Designing an antibody Fv against a Digenea UPF0506 protein

How can one binding surface satisfy both charged and oily side chains? This site on a UPF0506 domain-containing protein from Digenea, possibly a single domain of it, is mostly loops in which acids lie among aromatics and leucines. Burying an acid costs it water, while nonpolar groups need a close fit. All structures and outcomes here are computed by a model, not measured.

Target: MQFTQTTSIFTALLMLLVVSNTERCGQLGEKCSRFYKDQLPCCWPNKCQQVDEYTGKCVTCIKTDEFCVDSSECCSKSCHLYLCT

Starting Fv: VH: EVQLVESGGGLVQPGGSLRLSCAASGFEYVLYFDHWVRQAPGKGLEWVGALLLNDRTRYNSNLKSRFTISRDTSKNTVYLQMNSLRAEDTAVYYCARRGFTKGGLTQLYWGQGTLVTVSS VL: DIQMTQSPSSLSASVGDRVTITCRASESIGSALSWYQQKPGKAPKLLIYNADTLESGVPSRFSGSGSGTDFTLTISSLQPEDFATYYCKQEYSTSRTFGQGTKVEIK

In silico complex, binder last:
């Protein structure tokens, strides 16, 4: 009983911290950038689909023929020569 | 030996059209953002527009009605189509290219420019 | 369009001087600011992007700072080859704009 209560309080504090950190990330459709330091990262597990030197858009997965560095980022799960296949 | 070479400049009458070319060679990267920048004699720099991934474009808001940027990938060449030319379009036109990789943006390279003169 | 205003329009300085050029945006542009050097008869050269990131091959005497609306290019110890005109450019909006330029003359 005491462990259960202590675990619940600790879990609630962790959720508050997580929610606070999540609110400081970019939501789906919001601006992001892989190249600019002043842009917020996309909320996990979303990816930044880069558009130009400055601007990207937060997406659930990066679309075919868009810039990628890792296959897990792509809707296809395949990144070849920096483009989602 | 990375190179960008502009061509197609020359004398044209007001109301005319001209297509500039930017031929690229020696680049190792597969992805680029390409830009056109112009400079009237004795004046400052003016950004004209950019060519992005998937032939997406951006334009100087004052020029977008008359200027179009495109590419021919088989010739590794970017174009600037200029229509309804005016005296104020007289300038040296530069192309510039910036690659990008997983490490970020690469070095920005420039051509040496081509002169366009719009004169009656 | 976002207007970029540079200050001063021109300056003269001696070799070894610390030179400061400022650029002010008509609205906040975050860190989306680049600095360029241009010598007479030559294409421009990118010095700094992302407000404070030095382009590859640019001497460390060049530095940039600022965010929002106010930005500064600094040359810590002016060299004879730094005679040039300097431009800022905002990359925040889809229609990029340059400042009007600052001419740096060496005494």
């Amino acid at each position: 009983m005491q462990f259960t209560q202590t675990t619940s309080i600790f879990t609630a504090l962790l959720m508050l911290l997580v929610v606070s950190n999540t609110e400081r990330c970019g939501q789906l459709g919001e601006k992001c950038s892989r190249f600019y330091k002043d842009q917020l990262p996309c909320c996990w597990p979303n990816k930044c689909q880069q558009v130009d030197e400055y601007t990207g858009k937060c997406v659930t997965c990066i679309k075919t023929d868009e810039f990628c560095v890792d296959s897990s980022e792509c809707c296809s799960k395949s990144c070849h020569l920096y483009l989602c296949t | 030996e990375v190179q960008l070479v502009e061509s197609g400049g020359g004398l044209v009458q007001p109301g005319g059209s001209l297509r500039l070319s930017c031929a690229a060679s020696g680049f190792e990267y597969v992805l680029y953002f390409d830009h056109w920048v112009r400079q009237a004699p004795g004046k400052g720099l003016e950004w004209v527009g950019a060519l992005l991934l998937n032939d997406r474009t951006r334009y100087n808001s004052n020029l977008k009605s008359r200027f179009t940027i495109s590419r021919d990938t088989s010739k590794n060449t970017v174009y600037l189509q200029m229509n309804s030319l005016r005296a104020e379009d007289t300038a040296v036109y530069y192309c510039a290219r910036r690659g990008f990789t997983k490490g970020g943006l690469t070095q920005l390279y420039w051509g040496q420019g081509t002169l366009v003169t719009v004169s009656s | 369009d976002i207007q970029m205003t540079q200050s001063p329009s021109s300056l003269s300085a001696s070799v070894g001087d610390r030179v400061t050029i400022t650029c002010r945006a008509s609205e906040s542009i975050g860190s989306a600011l680049s600095w360029y050097q241009q010598k007479p008869g030559k294409a421009p050269k990118l010095l700094i992007y992302n407000a404070d990131t030095l382009e590859s091959g640019v001497p460390s005497r060049f530095s940039g700072s600022g965010s929002g609306t106010d930005f500064t290019l600094t040359i810590s110890s002016l060299q004879p080859e730094d005679f040039a005109t300097y431009y800022c450019k905002q990359e925040y909006s889809t229609s990029r704009t340059f400042g009007q330029g600052t001419k740096v003359e060496i005494k």

H: and L: mark the antibody's heavy and light chains, and unprefixed residues are the target's. Numbering is sequential along each chain. Each mutant is made from the running best, initially the starting Fv, and compared with it.

Mutant 1. Problem: In CDR-L1, L:Ile29 makes no steady contact and L:Ala32 touches Tyr36 and Tyr54. What do L:Ile29Tyr and L:Ala32Phe do? Solution: Predicted binding is weaker. L:Phe32 meets Gln39, Tyr54 and Thr55, but neighbouring hydrogen bonds to Asp38 and the Phe35 backbone vanish. The ring may be too bulky here.

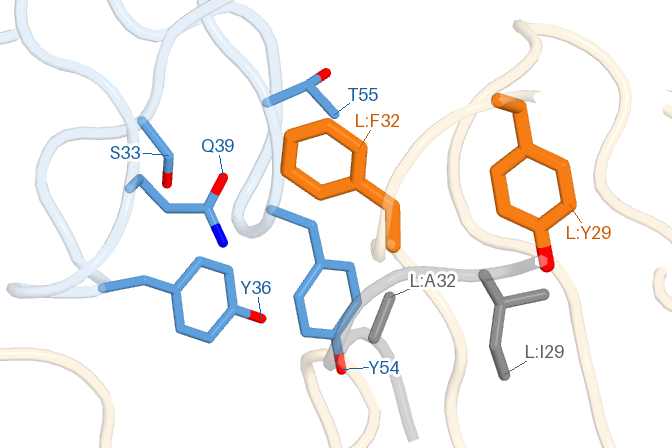
L:Ala32Phe and L:Ile29Tyr near Tyr36, Gln39, Tyr54 and Thr55, with old side chains gray, new ones orange and target residues blue. These views use one predicted model apiece and draw its polar contacts as dashes; the description keeps to bonds found in a majority of the models.

Mutant 2. Problem: H:Leu52 in CDR-H2 rests on Val51 and Asp52, and H:Lys102 in CDR-H3 on Val69 and Tyr82. How do H:Leu52Tyr and H:Lys102Ser fare? Solution: Predicted affinity increases, making this the running best. H:Tyr52 lies against Asp52 and hydrogen-bonds to Glu53, while H:Ser102 keeps the lysine's partners. Either change could help, by satisfying an acid or removing charge from a nonpolar patch.

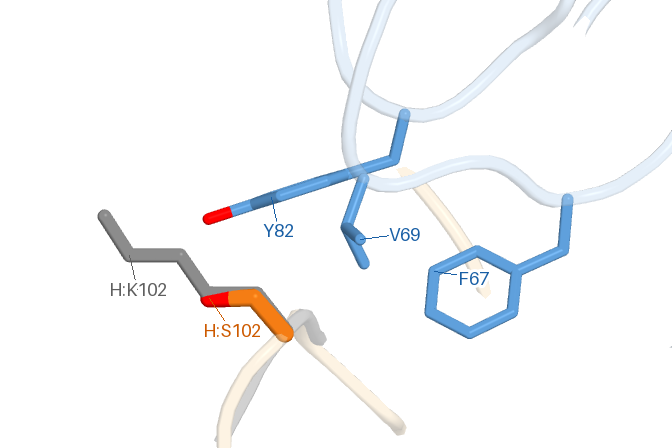
H:Lys102Ser beside Phe67, Val69 and Tyr82.

Mutant 3. Problem: H:Leu31 in CDR-H1 contacts Phe67, Tyr82 and Leu83, H:Ser102 contacts Val69 and Tyr82, and H:Gly104 grazes Phe35. What follows from H:Leu31Tyr, H:Ser102Ile and H:Gly104Ile? Solution: The modelled interface deteriorates sharply. H:Tyr31 hydrogen-bonds to the Leu81 backbone, but the isoleucines find no new partners and H:Tyr52 loses Glu53. The combined bulk probably disturbs the fit.

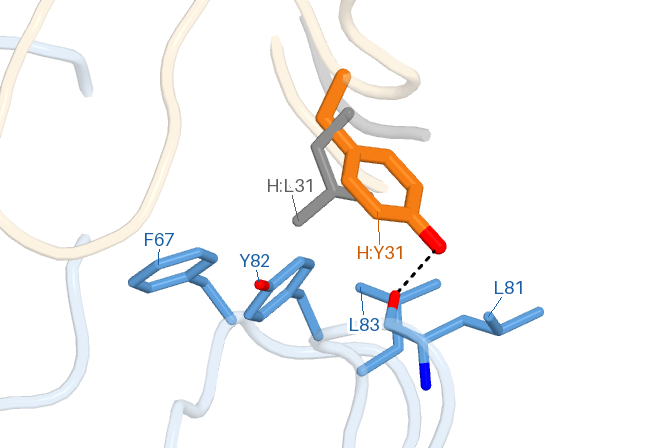
H:Leu31Tyr beside Phe67, Leu81, Tyr82 and Leu83.

Mutant 4. Problem: H:Tyr29 has no steady partner, H:Phe33 touches Phe35, Asp52 and Glu53, and H:Asn54 hydrogen-bonds to Glu66 and the Asp65 backbone. What about H:Tyr29Ser, H:Phe33Tyr and H:Asn54Ser? Solution: This mutant is predicted to bind more tightly and becomes the running best. H:Tyr33 keeps the same neighbours, H:Ser54 retains only Glu66, and H:Leu105 gains Tyr36. Hydroxyls may suit these acidic surroundings, though the contacts offer no clear explanation.

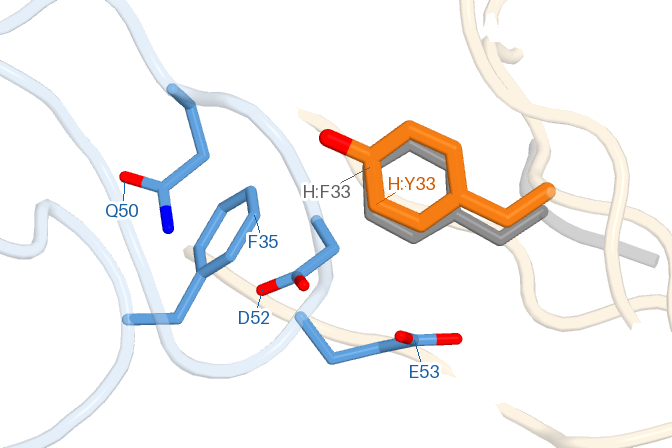
H:Phe33Tyr beside Phe35, Asp52 and Glu53.

Mutant 5. Problem: H:Arg58 forms a salt bridge with Asp52, H:Phe100 contacts Phe35 and Phe67, and L:Ala32 touches Tyr54. What happens with H:Arg58Gly, H:Phe100Leu and L:Ala32Leu? Solution: Predicted affinity decreases. The salt bridge disappears, H:Leu100 reaches only Phe67, L:Leu32 trades Tyr54 for Thr55, and H:Tyr52 releases Glu53. Poorer pairing of the acids is a plausible cause.

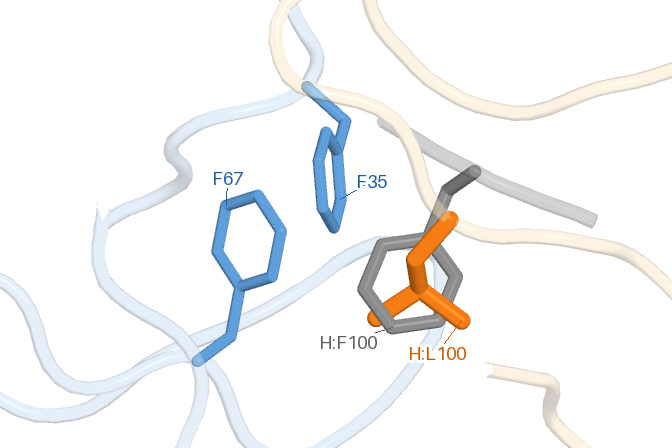
H:Phe100Leu with Phe35 and Phe67.

Mutant 6. Problem: H:Val30 lacks steady contacts, H:Leu53 lies against Glu66 and Phe67, and H:Ser54 hydrogen-bonds to Glu66. How does the model judge H:Val30Gly, H:Leu53Thr and H:Ser54Gly? Solution: It finds binding less likely. H:Thr53 hydrogen-bonds to Glu66 and H:Gly54 to the Asp65 backbone, but positions H:31 and H:53 both lose Phe67. Lost nonpolar packing and glycine's flexibility may outweigh the new bonds.

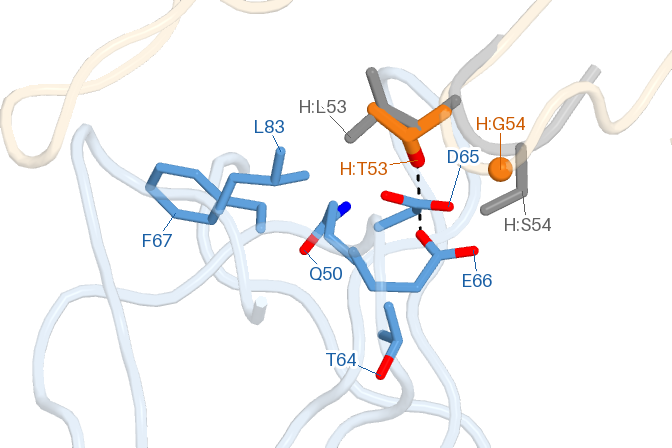
H:Leu53Thr and H:Ser54Gly near Asp65, Glu66 and Phe67.

Mutant 7. Problem: H:Leu31 touches Phe67, Tyr82 and Leu83, and H:Ser54 bonds to Glu66. What comes of H:Leu31Ala with H:Ser54Gly? Solution: The pair is predicted to bind more weakly. H:Ala31 keeps Tyr82 and Leu83, while H:Val30 gains Leu81 and H:Leu53 gains Leu83. H:Gly54 has no hydroxyl for Glu66, which may be the cost.

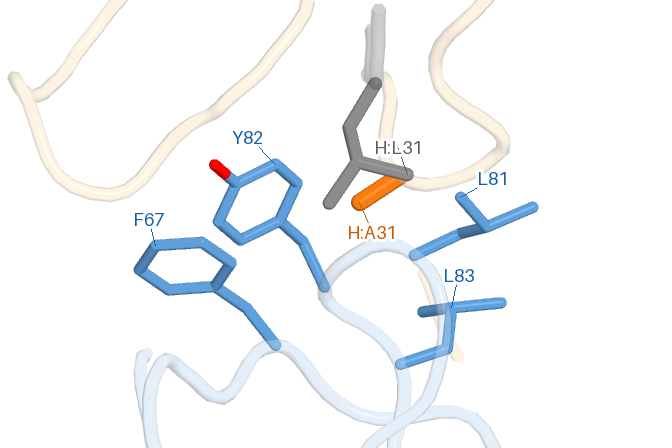
H:Leu31Ala among Phe67, Leu81, Tyr82 and Leu83.

Mutant 8. Problem: H:Thr101 brushes Phe35 and Phe67, H:Leu105 contacts Phe35, Tyr36 and Glu53, and L:Arg96 in CDR-L3 forms salt bridges with Asp52 and Glu53. What do H:Thr101Tyr, H:Leu105Lys and L:Arg96Asn bring? Solution: Binding is far less likely, by the model, which cannot place the antibody with confidence. No new contacts can be read, but removing the acids' counter-charge and putting lysine against aromatics are both suspect.

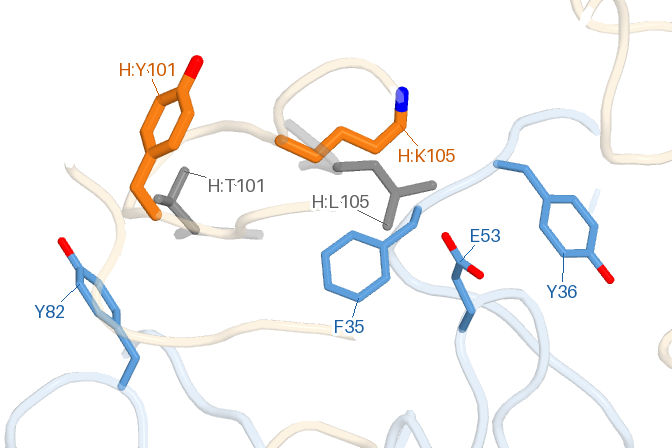
H:Leu105Lys and H:Thr101Tyr with Phe35, Tyr36, Glu53 and Tyr82.

Mutant 9. Problem: H:Glu28 has no steady partner, and H:Phe100 touches Phe35 and Phe67. What is the effect of H:Glu28Thr with H:Phe100Leu? Solution: Predicted binding is about the same, so the running best stands. H:Thr28 stays out of contact and H:Leu100 reaches both phenylalanines, suggesting that this position needs nonpolar surface more than a ring.

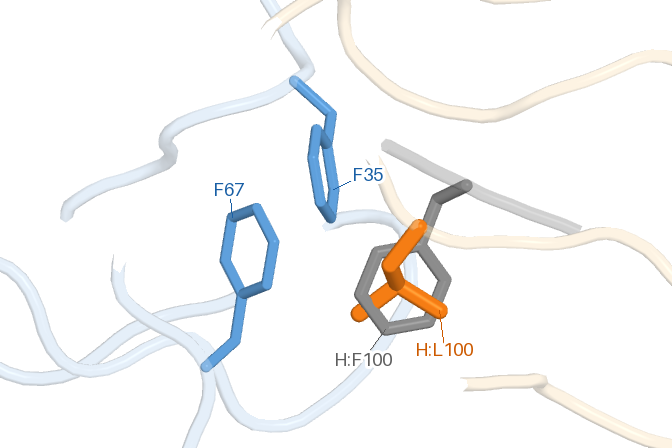
H:Phe100Leu next to Phe35 and Phe67.

Mutant 10. Problem: H:Val30 makes no steady contact, and L:Gly30 skims Asp38. How do H:Val30Gly and L:Gly30Ile perform? Solution: The modelled interface deteriorates. L:Ile30 merely grazes Tyr54, L:Ser31 switches its hydrogen bond from Asp38 to Tyr36, and L:Glu91 loses its bond to Tyr36. A branched residue may reshape CDR-L1, although the heavy-chain change could also contribute.

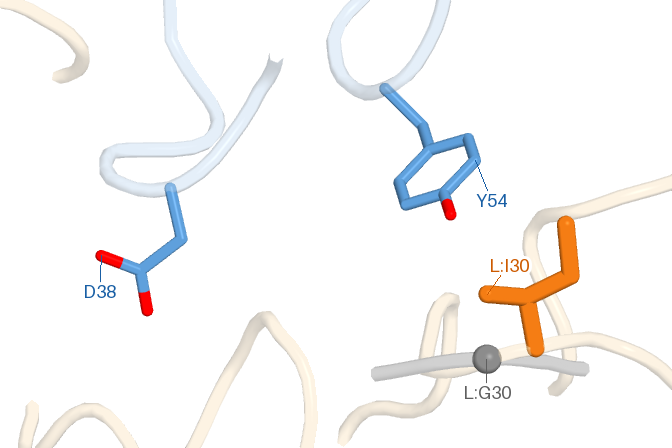
L:Gly30Ile near Asp38 and Tyr54.

Mutant 11. Problem: H:Asp34 has no steady target contact, H:Phe100 meets Phe35 and Phe67, and L:Gly30 skims Asp38. What results from H:Asp34Thr, H:Phe100Leu and L:Gly30Ile? Solution: Predicted affinity decreases steeply. The antibody shifts on the target, parting H:Tyr52 from Glu53 and H:Leu53 from Glu66. Since mutant 9 tolerated H:Leu100, the other changes are likelier causes, perhaps through loop shape.

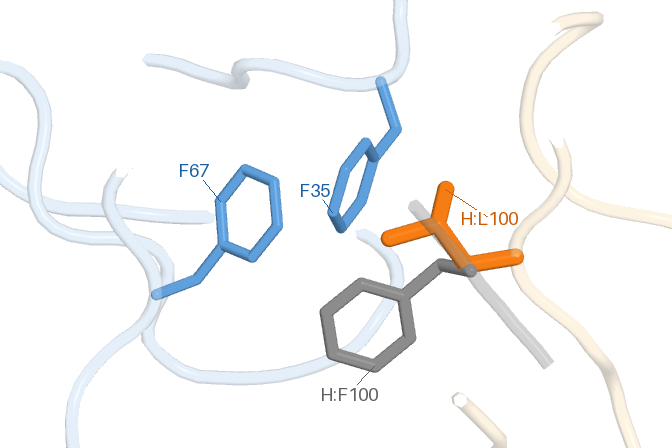
H:Phe100Leu alongside Phe35 and Phe67.

Mutant 12. Problem: H:Leu53 contacts Glu66 and Phe67, and H:Phe100 contacts Phe35 and Phe67. Where do H:Leu53Thr and H:Phe100Leu lead? Solution: Predicted binding is much weaker. H:Thr53 hydrogen-bonds to Glu66 but leaves Phe67, and the salt bridges from H:Arg58 to Asp52 and L:Arg96 to Glu53 break. Read with mutants 6 and 9, this suggests that H:53 needs its nonpolar reach.

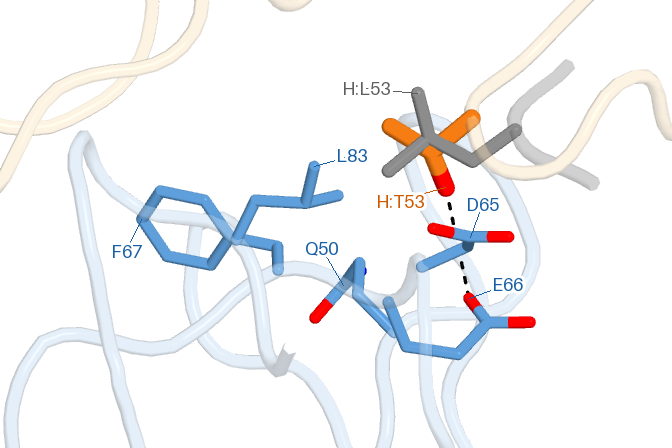
H:Leu53Thr beside Asp65, Glu66, Phe67 and Leu83.

Mutant 13. Problem: H:Tyr33 touches Phe35, Asp52 and Glu53, L:Asn50 in CDR-L2 touches Tyr36 and Lys37, and L:Tyr92 touches Tyr54. What about H:Tyr33Leu, L:Asn50Ser and L:Tyr92Gln? Solution: This mutant is predicted to bind far more weakly. H:Leu33 keeps only Glu53, L:Ser50 keeps only Tyr36, and L:Gln92 hydrogen-bonds to Lys31 instead of touching Tyr54. H:Tyr52 also loses Glu53, so the ring at H:33 may help organize this region.

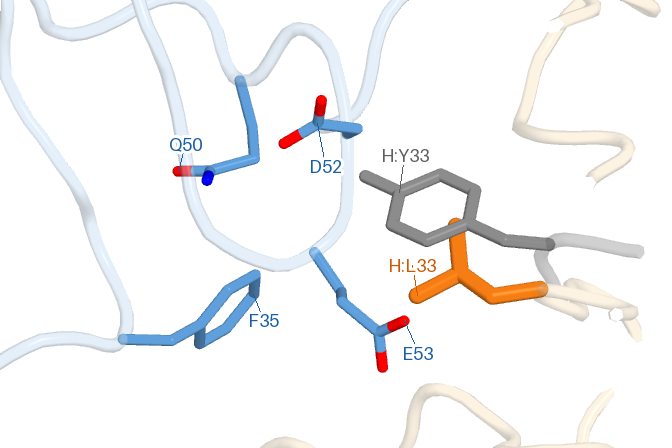
H:Tyr33Leu beside Phe35, Asp52 and Glu53.

Mutant 14. Problem: H:Leu31 contacts Phe67, Tyr82 and Leu83, and H:Phe100 contacts Phe35 and Phe67. How do H:Leu31Ala and H:Phe100Leu behave together? Solution: The modelled interface improves, giving a new running best. H:Leu100 keeps both partners, H:Val30 gains Leu81 and H:Leu53 gains Leu83. Alanine probably lets its neighbours settle closer. Mutant 7 gained these same contacts, which points to H:Ser54Gly as its liability.

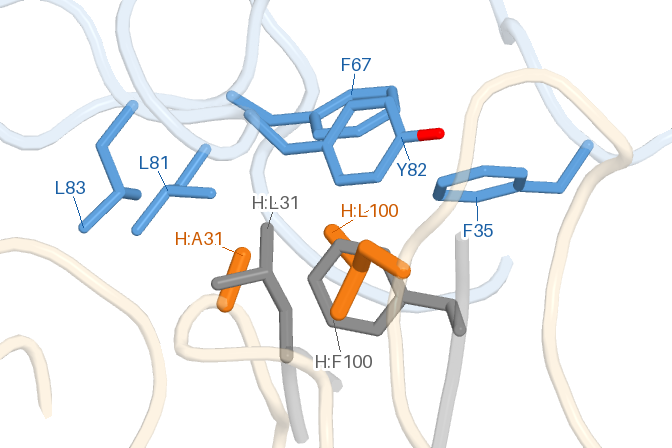
H:Leu31Ala and H:Phe100Leu with Phe35, Phe67, Leu81, Tyr82 and Leu83.

Mutant 15. Problem: H:Val30 now rests on Leu81 and Leu83, and L:Tyr92 on Tyr54. What do H:Val30Ala and L:Tyr92Arg do? Solution: Predicted affinity is essentially unchanged, and neither change is kept. H:Ala30 retains both leucines and adds a backbone hydrogen bond with Leu81. L:Arg92 makes no steady contact, but L:Glu91 and L:Asn50 engage Tyr54, perhaps compensating.

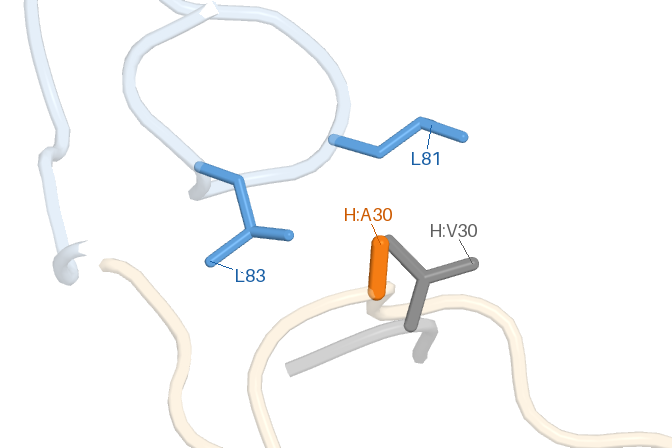
H:Val30Ala against Leu81 and Leu83.

Mutant 16. Problem: H:Tyr33 contacts Asp52 and Glu53, H:Ser54 bonds to Glu66, and H:Leu100 contacts Phe35 and Phe67. What follows the reversions H:Tyr33Phe, H:Ser54Asn and H:Leu100Phe? Solution: Binding becomes less likely, by the model. All keep their partners, and H:Asn54 adds a hydrogen bond to the Thr64 backbone, but H:Ala31 loses Tyr82 and H:Leu105 loses Glu53. The fit may be looser, though no single reversion can be blamed.

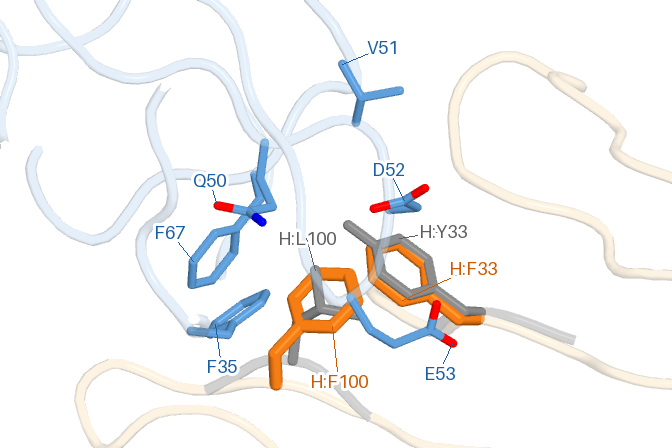
H:Leu100Phe and H:Tyr33Phe with Phe35, Asp52, Glu53 and Phe67.

Mutant 14 is the best overall, with a confidently modelled interface and much stronger predicted binding than the start. It carries H:Tyr29Ser, H:Leu31Ala, H:Phe33Tyr, H:Leu52Tyr, H:Asn54Ser, H:Phe100Leu and H:Lys102Ser.

Final Fv: VH: EVQLVESGGGLVQPGGSLRLSCAASGFESVAYYDHWVRQAPGKGLEWVGALYLSDRTRYNSNLKSRFTISRDTSKNTVYLQMNSLRAEDTAVYYCARRGLTSGGLTQLYWGQGTLVTVSS VL: DIQMTQSPSSLSASVGDRVTITCRASESIGSALSWYQQKPGKAPKLLIYNADTLESGVPSRFSGSGSGTDFTLTISSLQPEDFATYYCKQEYSTSRTFGQGTKVEIK

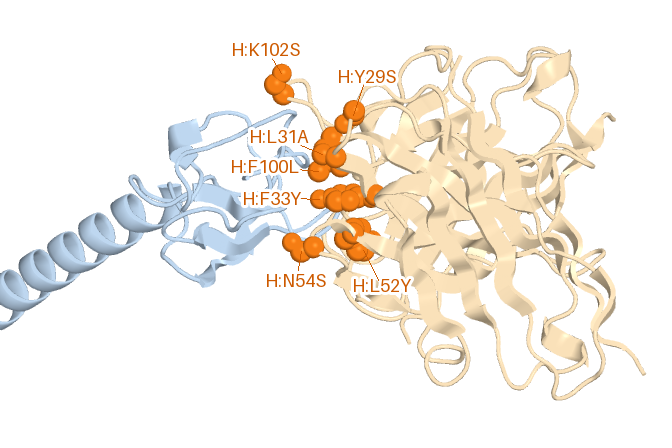
The final complex, with the target pale blue, the binder pale orange and side chains that differ from the start as orange spheres.

What does this target want? At its acids, the predictions favor positive charges and hydrogen-bond donors. H:Arg58 and L:Arg96 pair with Asp52, while L:Arg96, H:His35 and H:Tyr52 hold Glu53, with the H:Tyr33 ring alongside. H:Arg56 and H:Ser54 serve Glu66. At the light-chain edge, L:Ser31 bonds to Asp38, and L:Asp52 pairs with Lys37.

Over Phe35, Phe67 and Leu83, the predictions favor leucines at H:53, H:100 and H:105, though phenylalanine also fits at H:100. Near Leu81 and Tyr82, they favor compact residues: valine or alanine at H:30, alanine at H:31 and serine at H:102.

They disfavor designs with added bulk at L:30 or L:32, glycine at H:30 or H:54, threonine at H:53, no ring at H:33, or loss of H:Arg58 or L:Arg96. Because every mutant combines changes, these preferences remain inferences.